An antibody Fv against a UPF0033 domain protein

The surface this antibody covers runs from the end of a helix, through a short loop and along a beta strand, and takes in the target's C-terminal tail. It offers hydrophobic side chains to lean on and exposed backbone groups to hydrogen bond with. The target is a UPF0033 domain-containing protein from Sulfolobaceae.

Target sequence: MKIVVDLIGLCCSVPQMIVYSKLKKMKDTDLLEIIVEKNSSQDRDVINVIQHFNVYVETEFLDDKVIYRVRKMT

Starting antibody: VH: QVQLKESGPGLVAPSQSLSITCTVSGLSLSINNINWVRQPPGKGLEWLGMIATKGKAYYNSTLKSRLSISKDNSKSQIFLKMNSLQTIDDARYYCVRLNIIYNSLDYWGQGTLVTVSA VL: QAVVTQESALTTSPGETVTLTCRSSTGAVSTGQRANWVQEKPDHLFTGLIGATNMPVPGVPARFSGSLIGDKAALTITGAQTEDEAIYFCALLEITYTVFGGGTKLTVL

The predicted pose of the binder on its target:
């Protein structure tokens, strides 16, 4: 299932808490698409959360945002 | 400053086992994937496997029965073991960091040469 | 398993633009294969150039760029220099495994 998490405009600890919760509940067949503000503290915080999971990440850089497309490694 | 350095036996007798250690500095193994790659003399690169951040290893399907990859995060070391070596296993063996966010095989060790003498 | 195919050799001249390609036997190369380009120089010096199809590794000269062209991944050197004479490997990153191409020997004359 494709799950889209748009974090644009969210601040503080909320983005990483949402991402952590989604990653923890992620099923093997899920695609998690995470949208963040490019080069923000939100971006760095989300990266730190993602790196602690056993996942495969496709990263797309846009002008003002970044999209992390995350799949579980089997 | 990031460095990866392989240490292996150099010479191995046929049918014996190979053990290589990759020692890493400037990176945390808890958030980085490390790959093993080899290059036979005068030939291209062959992916052997990788060990992911949580310690699960993945292997080249054609070599899986002979390979074991493990790590010790506290010592910043990754271990490659290969059984039943033959002369076709002559190669320079490398450890390589995959940056999982940027998907780049960016940091390479200098490699360690392994020769299987008949 | 997929087979990754590259040109065996290419020749260019200083200042010229040259493009190396990388094809997969299993179909078109997409951003999902996260194509990598790696340079080998003497003596066994490997340097990552491009990750995620088109993302230069920090410190890589600006003349190196990655892209998709048709069904293939591509490495373009815009304004080749004599020190670019090397072997270039493509790697396609699947979810649980990686496949290297055979490498392209680039000669700069």
């Amino acid at each position: 299932m494709k799950i889209v998490v748009d974090l644009i405009g969210l601040c503080c600890s909320v983005p990483q808490m949402i991402v952590y919760s989604k990653l923890k509940k992620m099923k093997d067949t899920d695609l998690l698409e995470i949208i963040v503000e490019k080069n923000s503290s939100q971006d760095r915080d989300v990266i730190n959360v993602i790196q602690h999971f056993n996942v495969y990440v496709e990263t797309e850089f846009l002008d003002d945002k970044v999209i992390y497309r995350v799949r579980k490694m089997t | 400053q990031v460095q990866l350095k392989e240490s292996g036996p150099g010479l191995v007798a046929p049918s014996q086992s190979l053990s290589i250690t990759c020692t890493v500095s400037g990176l945390s193994l808890s958030i980085n994937n490390i790959n093993w790659v080899r290059q036979p003399p005068g030939k291209g690169l062959e992916w052997l496997g990788m060990i992911a951040t949580k310690g699960k290893a993945y292997y080249n399907s054609t070599l899986k029965s002979r390979l074991s990859i493990s790590k010790d995060n506290s010592k910043s070391q990754i271990f490659l073991k290969m059984n039943s070596l033959q002369t076709i296993d002559d190669a320079r063996y490398y450890c390589v960091r995959l940056n999982i966010i940027y998907n780049s095989l960016d940091y390479w060790g200098q490699g360690t040469l392994v020769t299987v003498s008949a | 398993q997929a087979v990754v195919t590259q040109e065996s050799a290419l020749t260019t001249s200083p200042g010229e633009t040259v493009t190396l390609t990388c094809r997969s036997s299993t179909g078109a190369v997409s951003t999902g294969q996260r194509a990598n380009w790696v340079q080998e120089k003497p003596d066994h010096l490997f340097t990552g150039l491009i990750g995620a199809t088109n993302m230069p590794v920090p410190g890589v000269p600006a003349r190196f760029s990655g892209s998709l062209i048709g069904d293939k991944a591509a490495l373009t050197i815009t304004g080749a220099q004599t020190e670019d004479e090397a072997i270039y490997f493509c790697a396609l990153l699947e979810i649980t495994y990686t496949v290297f191409g055979g490498g392209t020997k680039l000669t700069v004359l």

Every structure here, and every gain, loss or tie, is a computational estimate rather than a measurement. Numbering is sequential along each chain. Antibody residues are marked heavy or light, and all others belong to the target. Each round mutates the parent, the best design so far.

At the outset, heavy CDR-H1 and CDR-H2 cover the target's Q51, H52, N54 and tail. CDR-H3 reaches from the helix to the strand, and the light chain meets Y56, E58 and F61.

After heavy A52R, heavy Y58A and light L93T, the binder is predicted to hold the target far more loosely than the parent does. In the parent, heavy A52 grazes N54, heavy Y58 rests on M73 and light L93 just reaches Y56. The variant has no reliable pose. Adding a long charged side chain while removing an aromatic ring may spoil the fit near the tail, but the mutations cannot be judged separately.

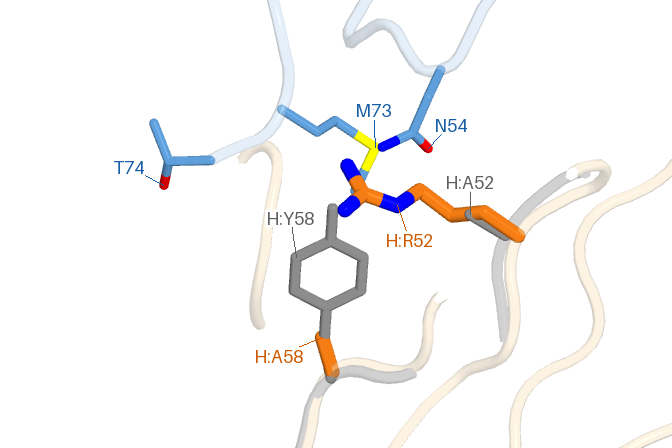
Heavy Y58A and A52R laid onto the parent's pose near target N54, M73 and T74, with old side chains gray, new ones orange and target residues blue. Dashes in these pictures mark polar contacts in a single prediction; the description keeps to bonds found in a majority of the models.

The next change is heavy I31V with light M55L, and the computed verdict is neutral for binding. Heavy V31 lies against Q51 and H52 as isoleucine does, and light L55 takes over the contact with F61. Both sites seem to tolerate a similar hydrophobic side chain. The parent stays.

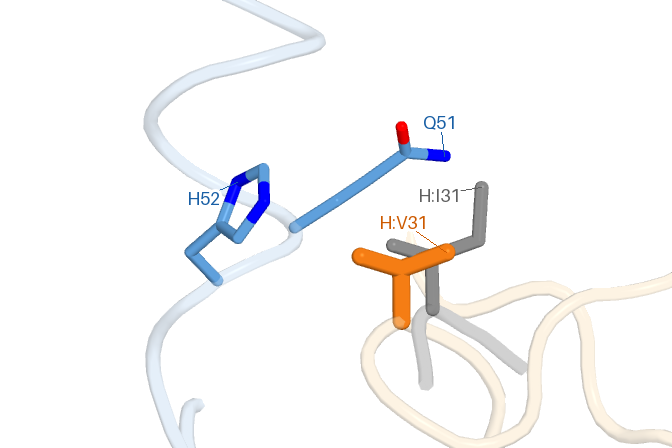
Heavy I31V beside target Q51 and H52.

In the modelled complex, the variant with heavy I31T and light G32K binds far more favorably than the parent. Heavy T31 keeps the contacts with Q51 and H52, where its hydroxyl may suit the polar surroundings, and heavy T53 gains a hydrogen bond to the Q51 backbone. Light K32 loses glycine's backbone bond to Y56 and sits near the like charge of R71, which hardly explains a gain. Both mutations are carried forward, with the credit undivided.

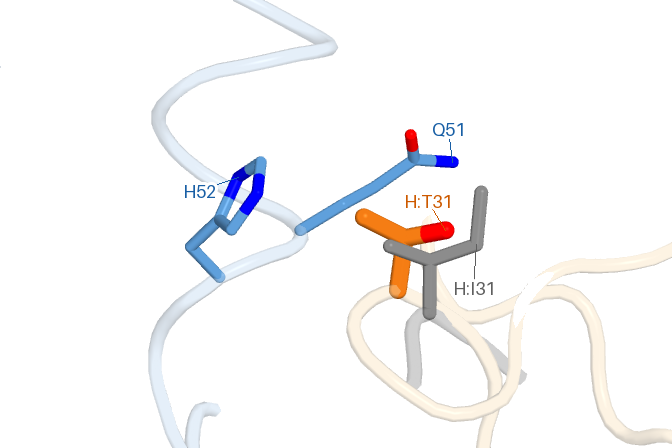
Heavy I31T next to target Q51 and H52.

With heavy T53A and light R34H, the predicted grip is far looser than the parent's. Heavy T53 hydrogen bonds to the backbone of Q51 and F53, which alanine's methyl group cannot do, while light R34 only brushes Y56. No dependable pose emerges, but the missing hydroxyl is the likelier cause.

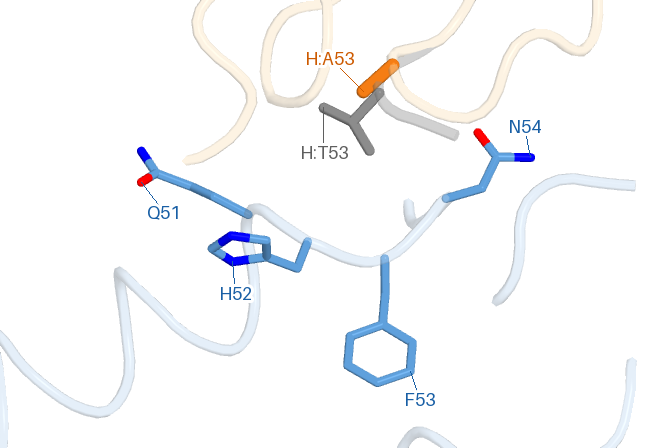
Heavy T53A with target Q51, H52, F53 and N54.

Heavy K54L, heavy I100E and light Q33M are together judged strongly destabilizing for predicted binding. In the parent, heavy K54 lies along H52, F53 and N54, heavy I100 touches Q51, and light Q33 touches E58. The variant cannot be placed with confidence. A glutamate near the target's I50, V55 and V57 could be costly to bury, though either other mutation may contribute.

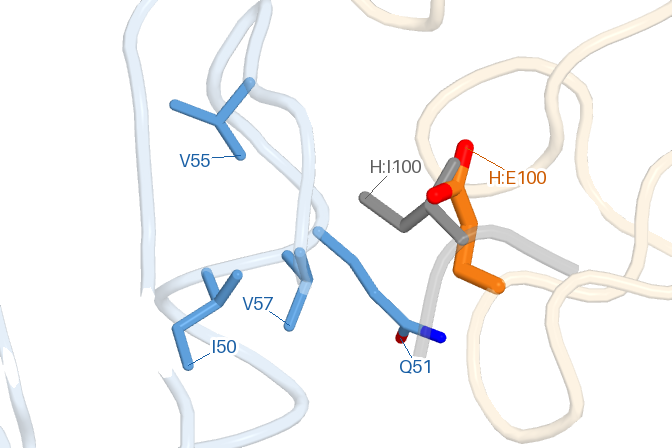
Heavy I100E laid onto the parent's pose among target I50, Q51, V55 and V57.

The variant carrying light E94Q and I95L binds less favorably than the parent in the model. Light position 94 skims Y56 with either side chain. Light I95 touches both Y56 and M73, whereas leucine keeps only Y56. The shifted branch point may fit less well, although the lost charge could also matter.

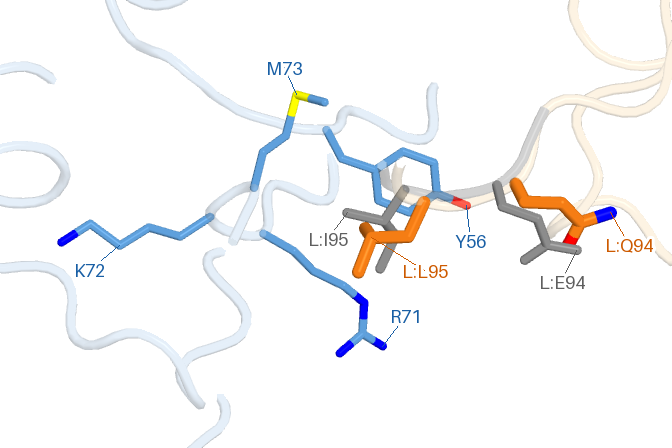
Light I95L and E94Q near target Y56, R71, K72 and M73.

After heavy T53A and Y58F, the antibody is expected to hold on far more loosely than the parent. Heavy A53 makes no lasting contact where threonine bonds to the target backbone. Heavy F58 stays on M73 but lacks tyrosine's contact with T74. Each mutation removes a hydroxyl, and either loss could contribute.

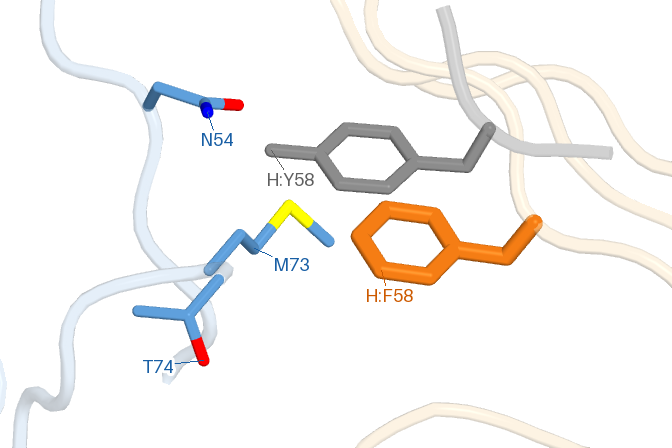
Heavy Y58F near target N54, M73 and T74.

For heavy T53A, heavy K54R and light S30T, the computed verdict is destabilizing. Heavy A53 gives up the backbone bonds and only grazes Q51. Heavy R54 still lies along the loop and bonds to the H52 backbone, though lysine's backbone bond to N54 is gone. Light position 30 has no steady contact either way. Arginine's new bond apparently does not make up for what is lost.

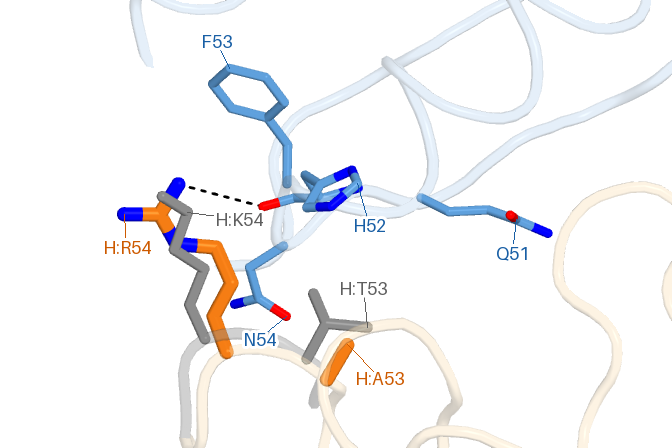
Heavy K54R and T53A beside target Q51, H52, F53 and N54.

Modelled with the target, the light L93K and I95L variant binds far less favorably than the parent. There, light L93 makes a backbone hydrogen bond to Y56, and light I95 touches Y56 and M73. The variant finds no convincing pose. A lysine may disturb CDR-L3 or sit badly near the basic R71 and K72, and the accompanying leucine is already suspect.

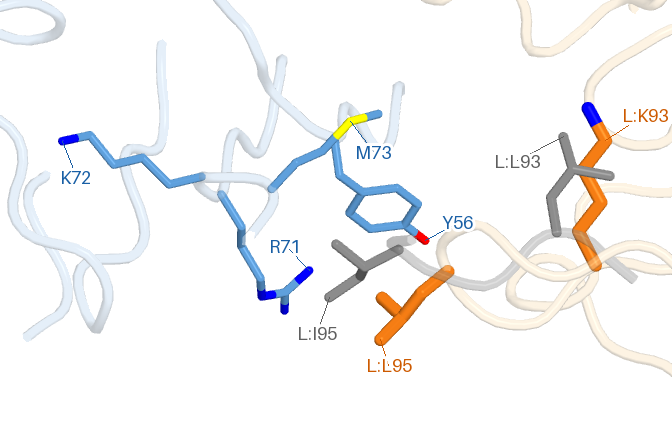
Light I95L and L93K with target Y56, R71, K72 and M73.

Following heavy I100T and I101F, the predicted hold is much weaker than the parent's. Heavy I100 rests on Q51, and heavy I101 nestles among I47, I50, Q51 and Y68 while its backbone bonds to T59. The variant's pose is uncertain. A rigid ring may not fit this hydrophobic patch, and threonine offers less nonpolar surface next to it.

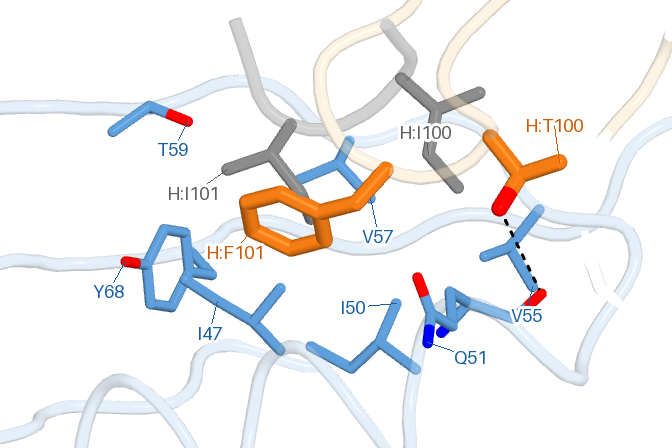
Heavy I101F and I100T among target I47, I50, Q51, V55, V57, T59 and Y68.

The combination of heavy A52L, heavy K54R and light M55I is computed to be stabilizing for binding. Heavy L52 packs against N54 and M73, plausibly filling space that alanine leaves empty. Heavy R54 bonds to the H52 backbone and keeps the backbone bond to N54, while light I55 remains on F61. Elsewhere, heavy I100 gains V57, heavy I101 loses Q51 and light I95 loses M73, so that last contact appears dispensable. All three mutations enter the parent.

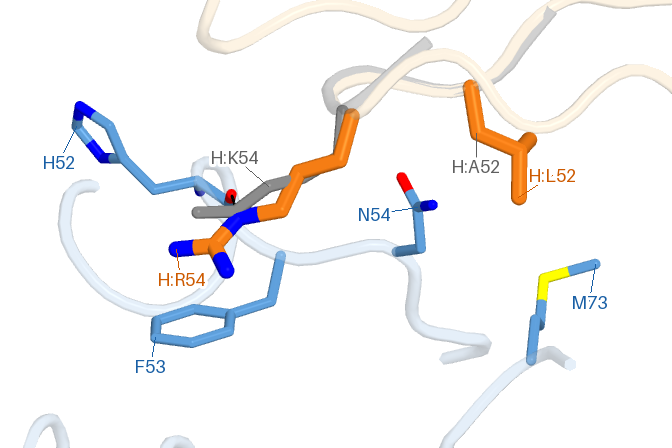
Heavy K54R and A52L against target H52, F53, N54 and M73.

In the modelled complex, the variant with heavy Y102I and light R34H binds more favorably than the parent. Heavy I102 keeps tyrosine's contact with F61, so a ring seems unnecessary there. Light R34 simply lies against Y56, whereas the compact histidine hydrogen bonds to it and also touches E58. Both mutations are kept. The result adds to the suspicion that heavy T53A caused the loss when it was paired with light R34H.

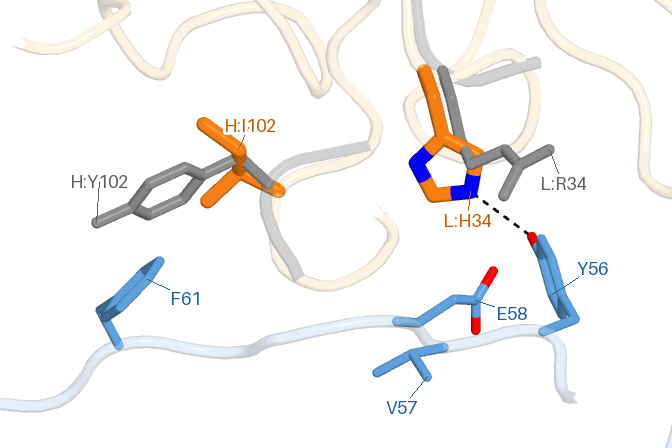
Light R34H and heavy Y102I near target Y56, V57, E58 and F61.

After heavy S30A, T31I and L52Y, the binder is predicted to hold on more loosely than the parent. Each new side chain keeps its predecessor's partners: Q51 and H52 for heavy positions 30 and 31, and N54 and M73 for heavy 52. However, heavy T53 loses its bond to the F53 backbone and its own backbone bond to N54, and heavy R54 no longer packs against N54. Bulkier neighbors may displace CDR-H2. New contacts from heavy I101 to I50 and Q51, and a backbone bond from light K32 to Y56, do not appear to compensate.

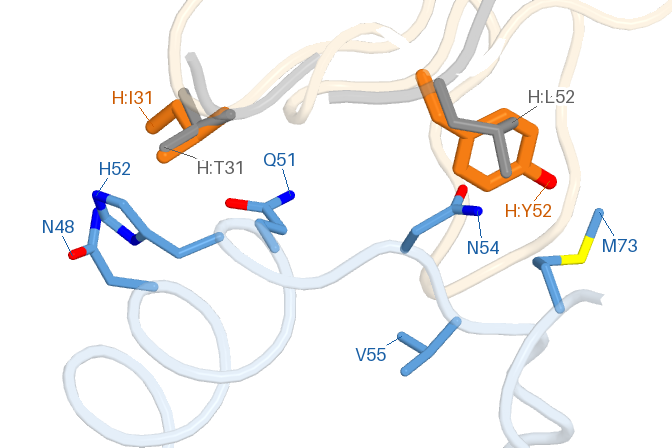
Heavy T31I and L52Y with target N48, Q51, H52, N54, V55 and M73.

The change to heavy T53L, R54L and I100L draws a strongly destabilizing verdict in the prediction. In the parent, heavy T53 and R54 form a hydrogen bond network spanning Q51 to N54, and heavy I100 touches Q51 and V57. No trustworthy pose remains. Leucine side chains cannot donate hydrogen bonds, so they would probably cover the target's backbone carbonyls without satisfying them.

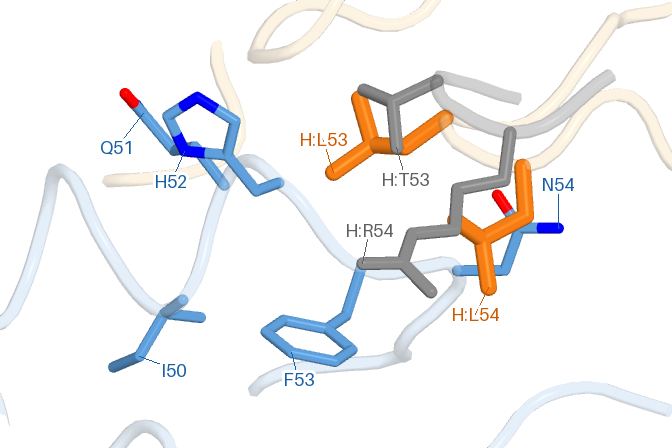
Heavy R54L and T53L laid onto the parent's pose by target I50, Q51, H52, F53 and N54.

With heavy T53A and light L93R, modelled binding is far less favorable than the parent's. Threonine's bonds to Q51, F53 and N54 give way to faint contacts with Q51 and N54. Light R93 brushes Y56, where leucine has no steady contact in this parent, and heavy R54 gains packing against H52. Losing the hydroxyl is again the most plausible explanation.

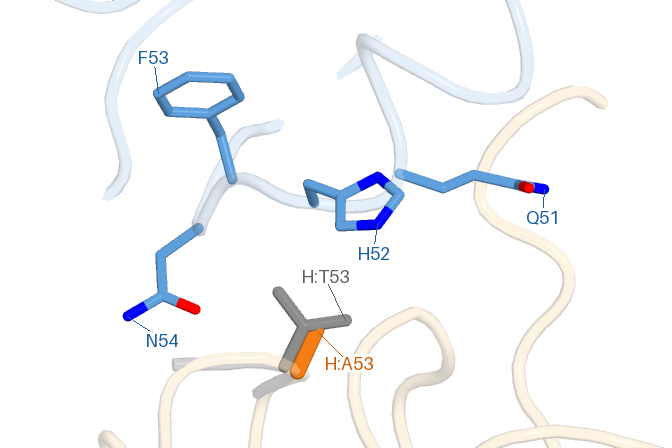
Heavy T53A facing target Q51, H52, F53 and N54.

The best design is therefore the one formed by adding heavy Y102I and light R34H. It also carries heavy I31T, A52L and K54R and light G32K and M55I, and is predicted to bind far better than the start. In its confidently modelled interface, light K32 forms a salt bridge with E58.

Best design: VH: QVQLKESGPGLVAPSQSLSITCTVSGLSLSTNNINWVRQPPGKGLEWLGMILTRGKAYYNSTLKSRLSISKDNSKSQIFLKMNSLQTIDDARYYCVRLNIIINSLDYWGQGTLVTVSA VL: QAVVTQESALTTSPGETVTLTCRSSTGAVSTKQHANWVQEKPDHLFTGLIGATNIPVPGVPARFSGSLIGDKAALTITGAQTEDEAIYFCALLEITYTVFGGGTKLTVL

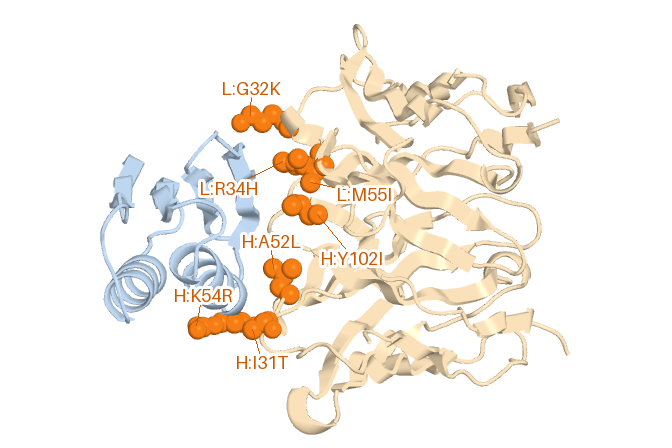
The whole final complex, with the target pale blue, the antibody pale orange and side chains that differ from the start as orange spheres.

The predictions favor hydrogen bond donors facing the target's backbone from Q51 to N54, supplied by heavy T53 and R54. Every variant that replaces heavy T53 fares worse, although none changes it alone. Around these donors, they favor a small polar threonine at heavy 31, a medium-sized leucine at heavy 52 against N54 and M73, and heavy K56 and Y58 along the tail.

On the helix and strand, they favor isoleucines at heavy 100 and 101, with heavy I101 and N103 hydrogen bonding to T59 and V57. F61 accepts aliphatic partners at heavy 102 and light 55, while Y56 and E58 are served by light K32, H34 and I95. Since mutations always come in groups, the cautions are also inferences: avoid nonpolar replacements at heavy 53 and 54, very large side chains at heavy 52 and 101, polar ones at heavy 100, positive charge at light 93 and leucine at light 95.